Interviewer: This site on a Sinorhizobium response regulator receiver protein mixes exposed hydrophobic side chains with acidic ones, so a binder has to cover greasy surface without stranding charges away from water. Our binder is a nanobody.

The target sequence is: MTKIVLVDDDDHVRESLENLLESAGFEFRSYSTGEDLLREEGWRECHCLVLDVRMPGITGLEVQSELSERHGVPPVIFLSAQTDPDTIDTALAAGASAFLSKPFDDDELLAVLEHVSSGKD

The starting nanobody is: QVQLQESGGGLVQAGGSLRLSCAASGRTSNIQYMAWFRQTPGKEREFVAAINFDTDKLLYADSVKGRLTISRGNAKNTVSLQMNVLKPDDTAVYYCAATVRGRTYLWTYWGQGTQVTVSS

Designer: The structures are modeled, so every effect on binding is a prediction rather than a measurement. Numbering runs sequentially along each chain, without an antibody scheme. Each variant is made from, and compared with, the best design so far, the current lead.

Interviewer: In the binder's CDR3 loop, Tyr105 rests against target Ile88 and Phe99, and its backbone hydrogen-bonds to Phe99's. Would Tyr105Arg tighten or loosen the grip?

Designer: Loosen it greatly, the prediction says. No reliable bound arrangement emerges, probably because a charged side chain suits that hydrophobic patch poorly.

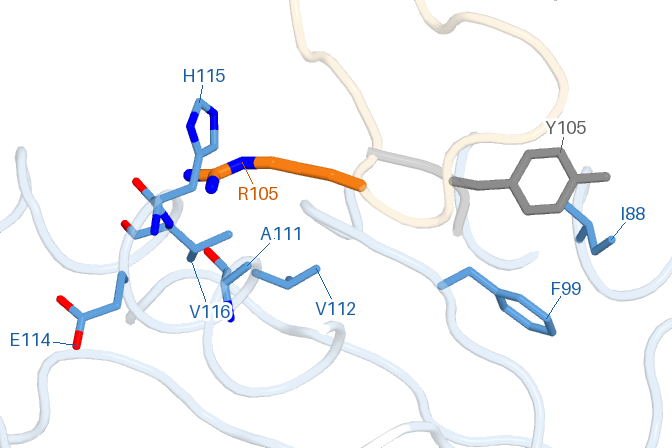
Tyr105Arg overlaid on the earlier pose, with the old side chain gray, the new one orange and target residues, including Ile88 and Phe99, blue. Only one of the repeated predictions is pictured each time, with dashes for its possible hydrogen bonds; the text follows the consensus of the predictions, so the two can differ.

Interviewer: Tyr33, in CDR1, hydrogen-bonds to target Asp89 and touches Leu92. Is Tyr33Leu beneficial, detrimental or neutral?

Designer: Detrimental, as modeled. Leucine only grazes both residues, suggesting that it lacks the ring's reach and broad face.

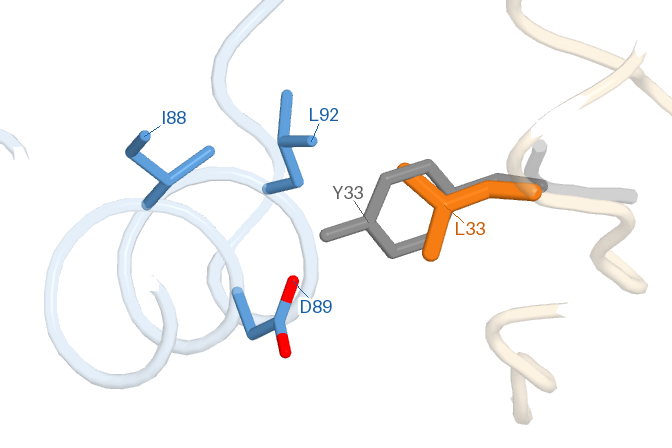
Tyr33Leu beside target Ile88, Asp89 and Leu92.

Interviewer: Binder Thr104 contacts target Leu100, while Tyr105 covers Ile88 and Phe99. Tell me whether Thr104Phe/Tyr105Lys affects binding.

Designer: It seems to: predicted binding weakens sharply, and the binder's placement becomes uncertain. Losing the tyrosine could account for that, so the phenylalanine can't be judged separately.

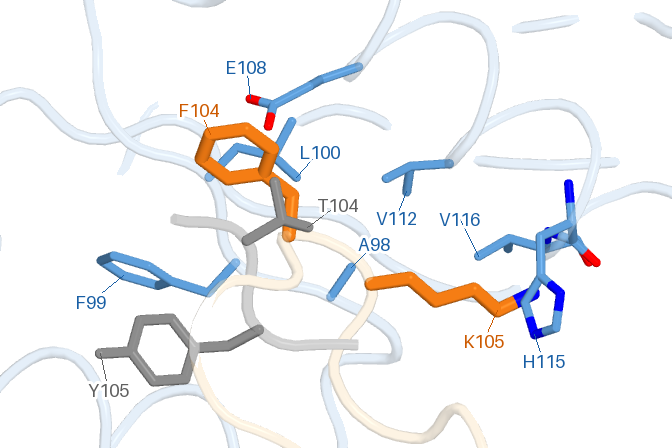
Thr104Phe/Tyr105Lys overlaid on the earlier pose, near target Phe99 and Leu100.

Interviewer: Binder Trp107 lies against target Leu92 and Ser97 and hydrogen-bonds to Ala96's backbone. Is Trp107Tyr a weaker or stronger partner?

Designer: Weaker, by prediction. Tyrosine merely brushes those residues and target His115. Binder Asn52 loses its hydrogen bond to target Asp89, though binder Arg103 gains contact with target Glu108. The smaller ring probably can't reproduce the indole's packing and hydrogen bonding.

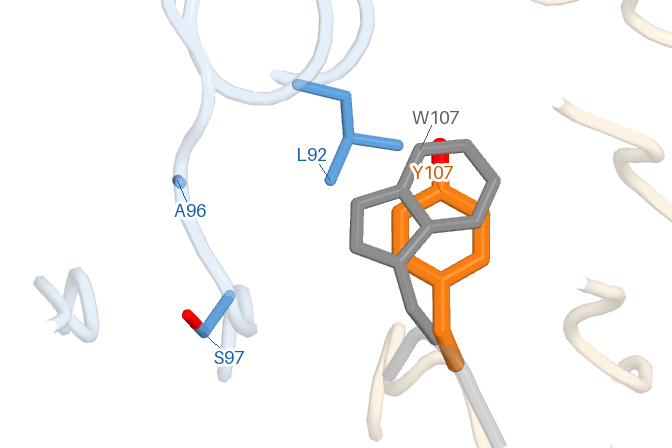
Trp107Tyr with target Leu92, Ala96 and Ser97.

Interviewer: Tyr105Gly removes the ring that meets target Ile88 and Phe99. Is it correct to say it outperforms the current lead?

Designer: No, it is predicted to underperform badly. Glycine hardly touches the target, and the backbone hydrogen bond disappears. The side chain may help hold the loop in register.

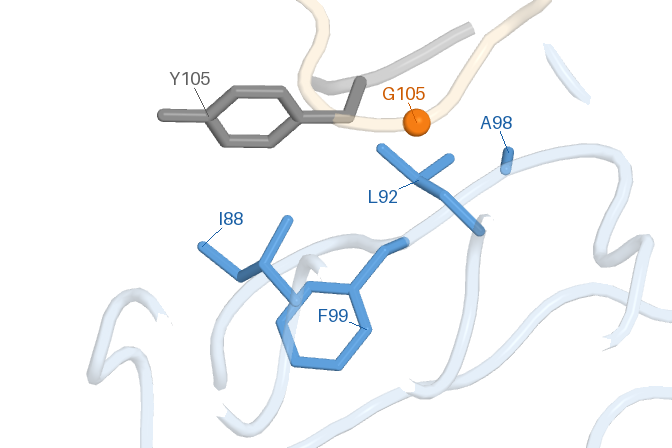
Tyr105Gly near target Ile88, Leu92, Ala98 and Phe99.

Interviewer: Binder Arg103 only skims target Phe99 and Ser101. Would Arg103Ser/Tyr105His, which also changes the ring on Ile88 and Phe99, tighten or loosen the grip?

Designer: Loosen it greatly, in the model, leaving no dependable pose. Histidine may be too small and polar for the patch, although the serine could contribute.

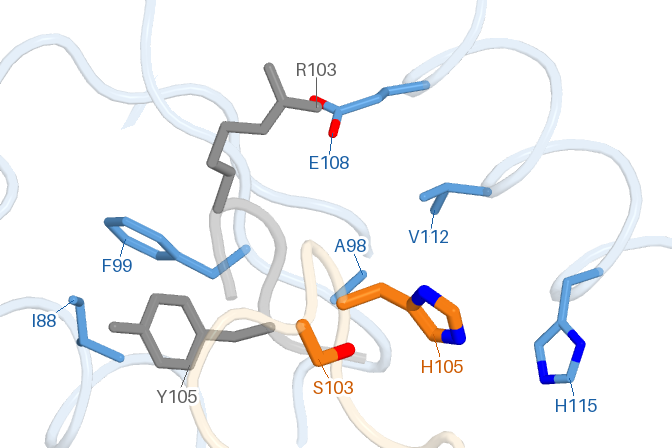
Arg103Ser/Tyr105His overlaid on the earlier pose, near target Ile88, Phe99 and Glu108.

Interviewer: Tyr105Glu replaces that same ring with an acid. Beneficial, detrimental or neutral?

Designer: Strongly detrimental, as computed, with no trustworthy placement. Burying a carboxylate against hydrophobic residues is presumably costly.

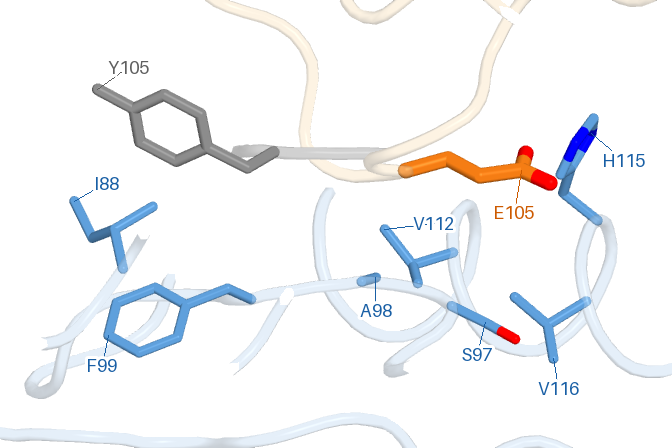
Tyr105Glu overlaid on the earlier pose, near target Ile88 and Phe99.

Interviewer: Does Thr104Arg, changing the residue on target Leu100, affect binding?

Designer: It seems to: predicted binding weakens. Arginine keeps Leu100, reaches target Val112 and hydrogen-bonds to Glu108's backbone, so the contacts don't explain the loss. Confining a long, charged side chain may cost more than it returns.

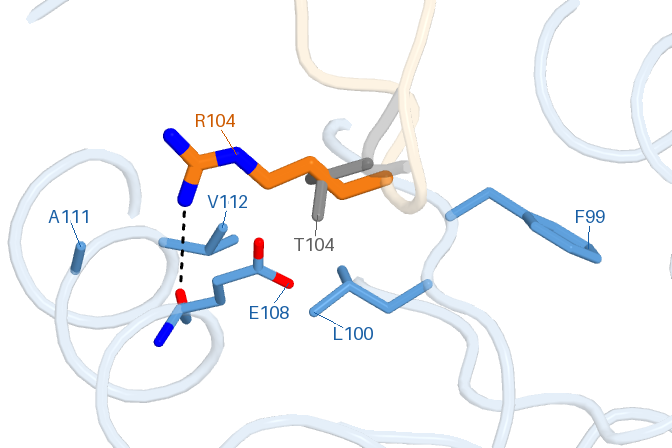
Thr104Arg among target Leu100, Glu108 and Val112.

Interviewer: Phe53, in CDR2, has no consistent target contact. Is Phe53Leu a weaker or stronger partner?

Designer: Apparently neither, by prediction. Leucine makes no lasting contact either, and the starting design remains the current lead.

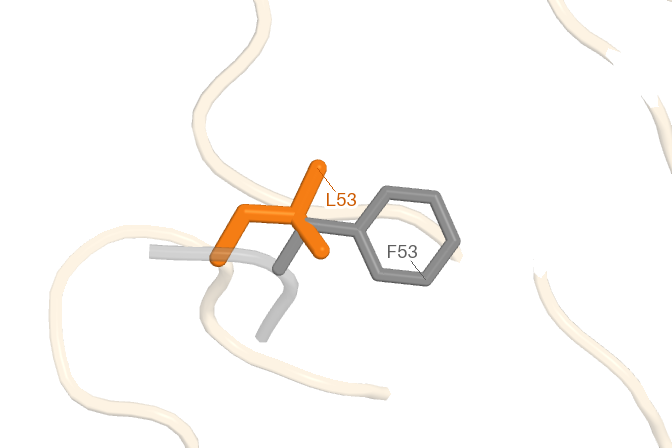
Phe53Leu, with no target residue close enough to draw.

Interviewer: Binder Thr108 also lacks a regular partner. Does Thr108Leu outperform the current lead?

Designer: Yes, it is predicted to, and it carries forward. Leucine only grazes target His115, but binder Arg45 gains a salt bridge to target Asp121, and binder Trp107 pairs backbones with target Ser97. The benefit may be indirect, through how the binder settles.

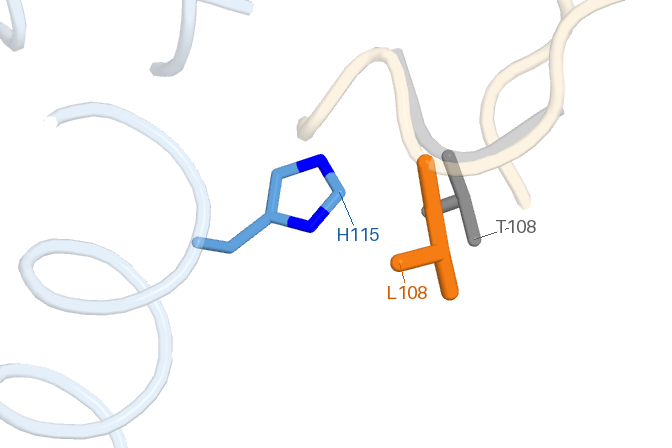
Thr108Leu beside target His115.

Interviewer: Binder Thr104 now touches target Leu100 and Glu108, hydrogen-bonding to the latter, while binder Gln32 has no stable contact. Would Gln32Asp/Thr104Val tighten or loosen the grip?

Designer: Tighten it, the prediction says, so both mutations stay. Valine gives up the hydrogen bond, keeps both neighbors and adds target Val112, while binder Arg103 settles against Glu108. Asp32 finds no steady partner. Better hydrophobic packing is plausible, but neither mutation is tested alone.

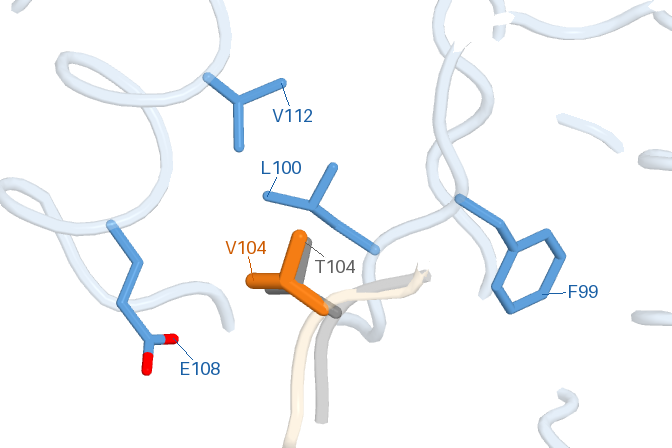
Thr104Val among target Leu100, Glu108 and Val112.

Interviewer: Binder Leu106 nestles against target Ala98, Val112 and His115. Choose a label for Leu106Val: beneficial, detrimental or neutral.

Designer: Neutral, as modeled, so leucine stays. Valine retains only Ala98, but a new hydrogen bond from binder Trp107's backbone to target His115 may compensate.

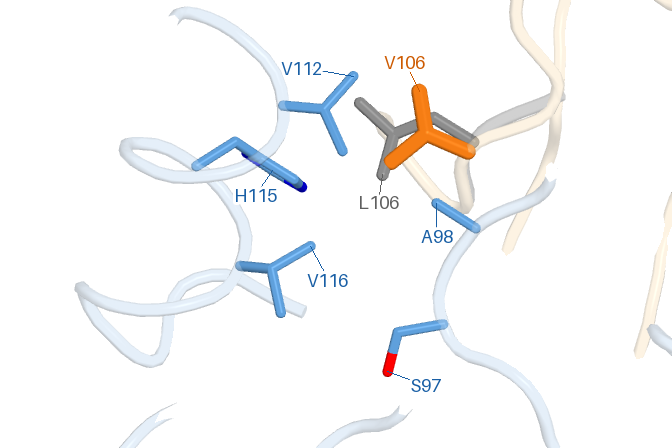
Leu106Val with target Ala98, Val112 and His115.

Interviewer: Binder Thr99, in CDR3, makes no sustained contact. Tell me whether Thr99Met affects binding.

Designer: It seems to: predicted binding improves, making this the current lead. Methionine reaches target Leu92, which binder Trp107 relinquishes. Binder Phe47 and Lys57 also gain packing against target Gly95 and Asp89, respectively. The longer nonpolar side chain probably spans a gap that threonine can't.

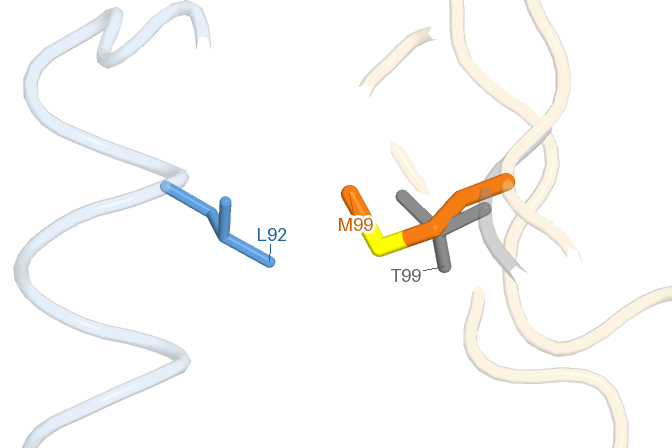
Thr99Met beside target Leu92.

Interviewer: Back to the leucine on target Ala98, Val112 and His115. Is Leu106Met a weaker or stronger partner?

Designer: Weaker, in the model, although methionine keeps all three. Binder Lys57 stops packing against target Asp89 while binder Tyr33 starts, and Trp107 regains target Leu92. Those shifts offer no clear explanation; perhaps a branched, less flexible side chain fits better.

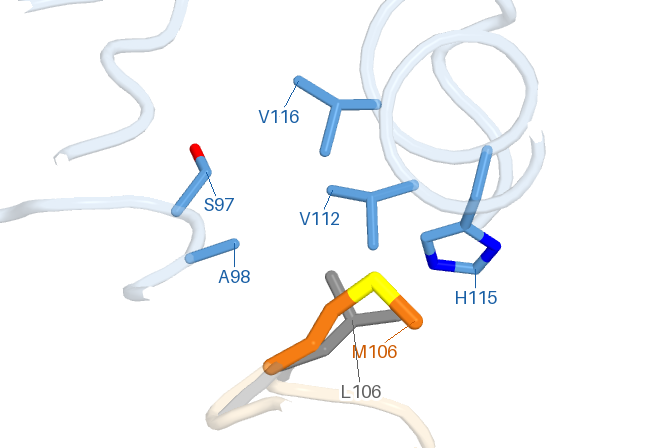
Leu106Met with target Ala98, Val112 and His115.

Interviewer: Binder Arg103 now lies against target Glu108 in a salt bridge, and Tyr105 still covers target Ile88 and Phe99. Does Arg103Phe/Tyr105Glu outperform the current lead?

Designer: No, its predicted binding is far weaker. Phenylalanine touches Glu108 without pairing charges. Glutamate keeps Phe99 and the backbone bond but loses Ile88, and binder Lys57 loses its packing against target Asp89. Both mutations may contribute.

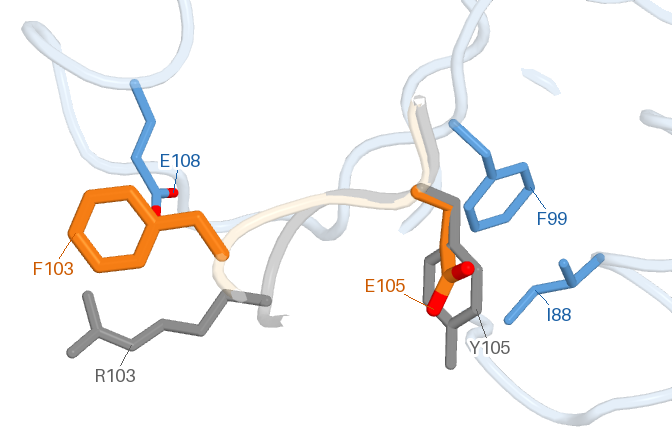
Arg103Phe/Tyr105Glu with target Ile88, Phe99 and Glu108.

Interviewer: Would Tyr105Glu alone, at that same Ile88 and Phe99 patch, tighten or loosen this lead's grip?

Designer: Loosen it, as computed. Glutamate again holds Phe99 and the backbone bond without Ile88. The loss is milder than in the starting design, perhaps because the other contacts now offer more support. It is also milder than with Arg103Phe added, suggesting that the salt bridge matters.

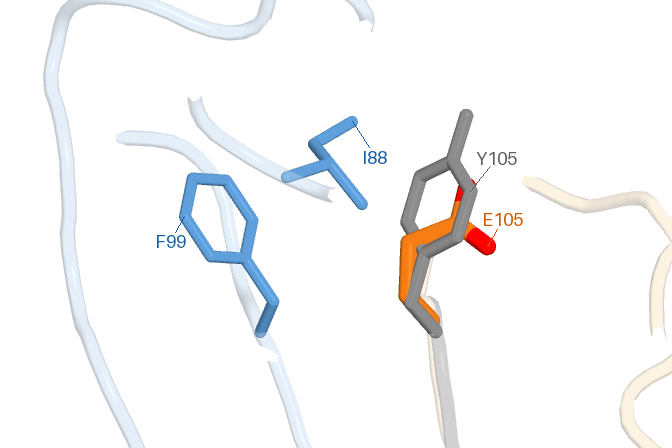
Tyr105Glu beside target Ile88 and Phe99.

Interviewer: Binder Tyr33 still bonds to target Asp89 and touches Leu92. Which label fits Tyr33Phe: beneficial, detrimental or neutral?

Designer: Neutral, by prediction, and tyrosine stays. Phenylalanine loses the hydrogen bond but keeps Leu92. Given the earlier leucine result, the ring appears to matter more than the hydroxyl.

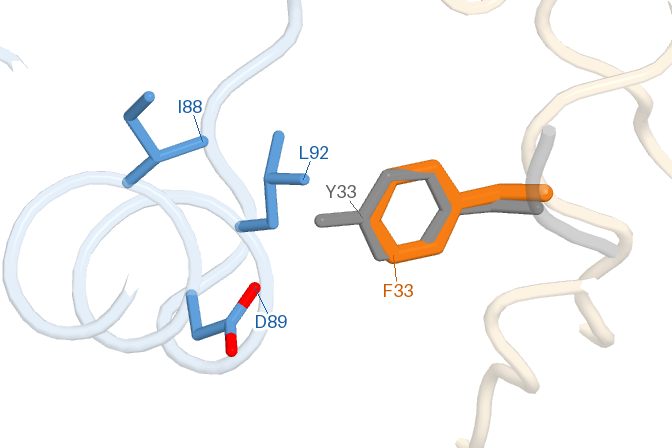
Tyr33Phe near target Ile88, Asp89 and Leu92.

Interviewer: Binder Arg103 pairs with target Glu108, and binder Leu108 now rests on target His115. Is Arg103Trp/Leu108Gln a weaker or stronger partner?

Designer: Weaker, the model suggests. Tryptophan meets target Glu108 and Val112 without a salt bridge, and glutamine scarcely reaches His115. Binder Trp110 gains target Asp121, while binder Val104 loses Glu108. Either the lost charge pair or the lost leucine packing could be responsible.

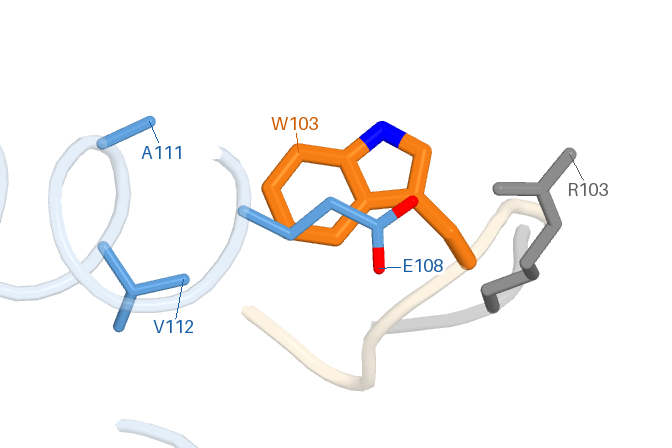
Arg103Trp near target Glu108, Ala111 and Val112.

Interviewer: Which design comes out best overall?

Designer: The one carrying Gln32Asp/Thr99Met/Thr104Val/Thr108Leu. It is predicted to bind far better than the start, with a confidently modeled interface.

Its sequence is: QVQLQESGGGLVQAGGSLRLSCAASGRTSNIDYMAWFRQTPGKEREFVAAINFDTDKLLYADSVKGRLTISRGNAKNTVSLQMNVLKPDDTAVYYCAAMVRGRVYLWLYWGQGTQVTVSS

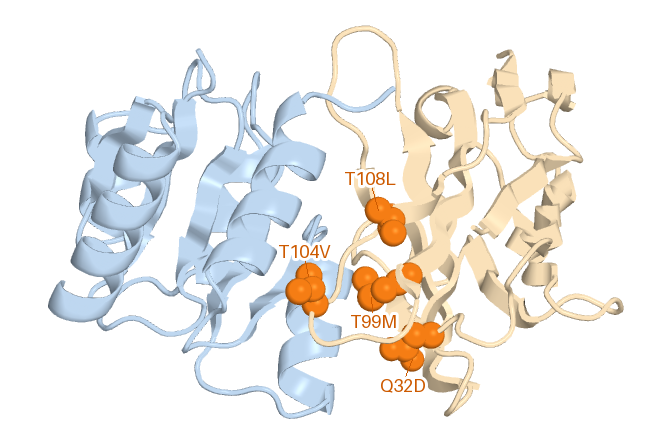
The final complex, with the target pale blue, the binder pale orange and side chains that differ from the start as orange spheres.

Interviewer: So what does this target want from a binder?

Designer: The predictions favor a CDR3 that pairs backbones with target Ser97 and Phe99 and covers the nonpolar surface nearby. On the binder, that means tyrosine at 105, tryptophan at 107 and a branched hydrophobic residue at 106, supported by methionine at 99, leucine at 108 and an aromatic ring at 33. Valine at 104 looks suitable, though it shares credit with Asp32.

Around that core, the favored design meets acids with positive charges: binder Lys57 with target Asp86 and Asp89, and binder Arg103 with target Glu108. The predictions argue against giving up that arginine, shrinking the ring at 107, or placing arginine at 104 or methionine at 106. Above all, they disfavor trading Tyr105 for a charged residue or glycine.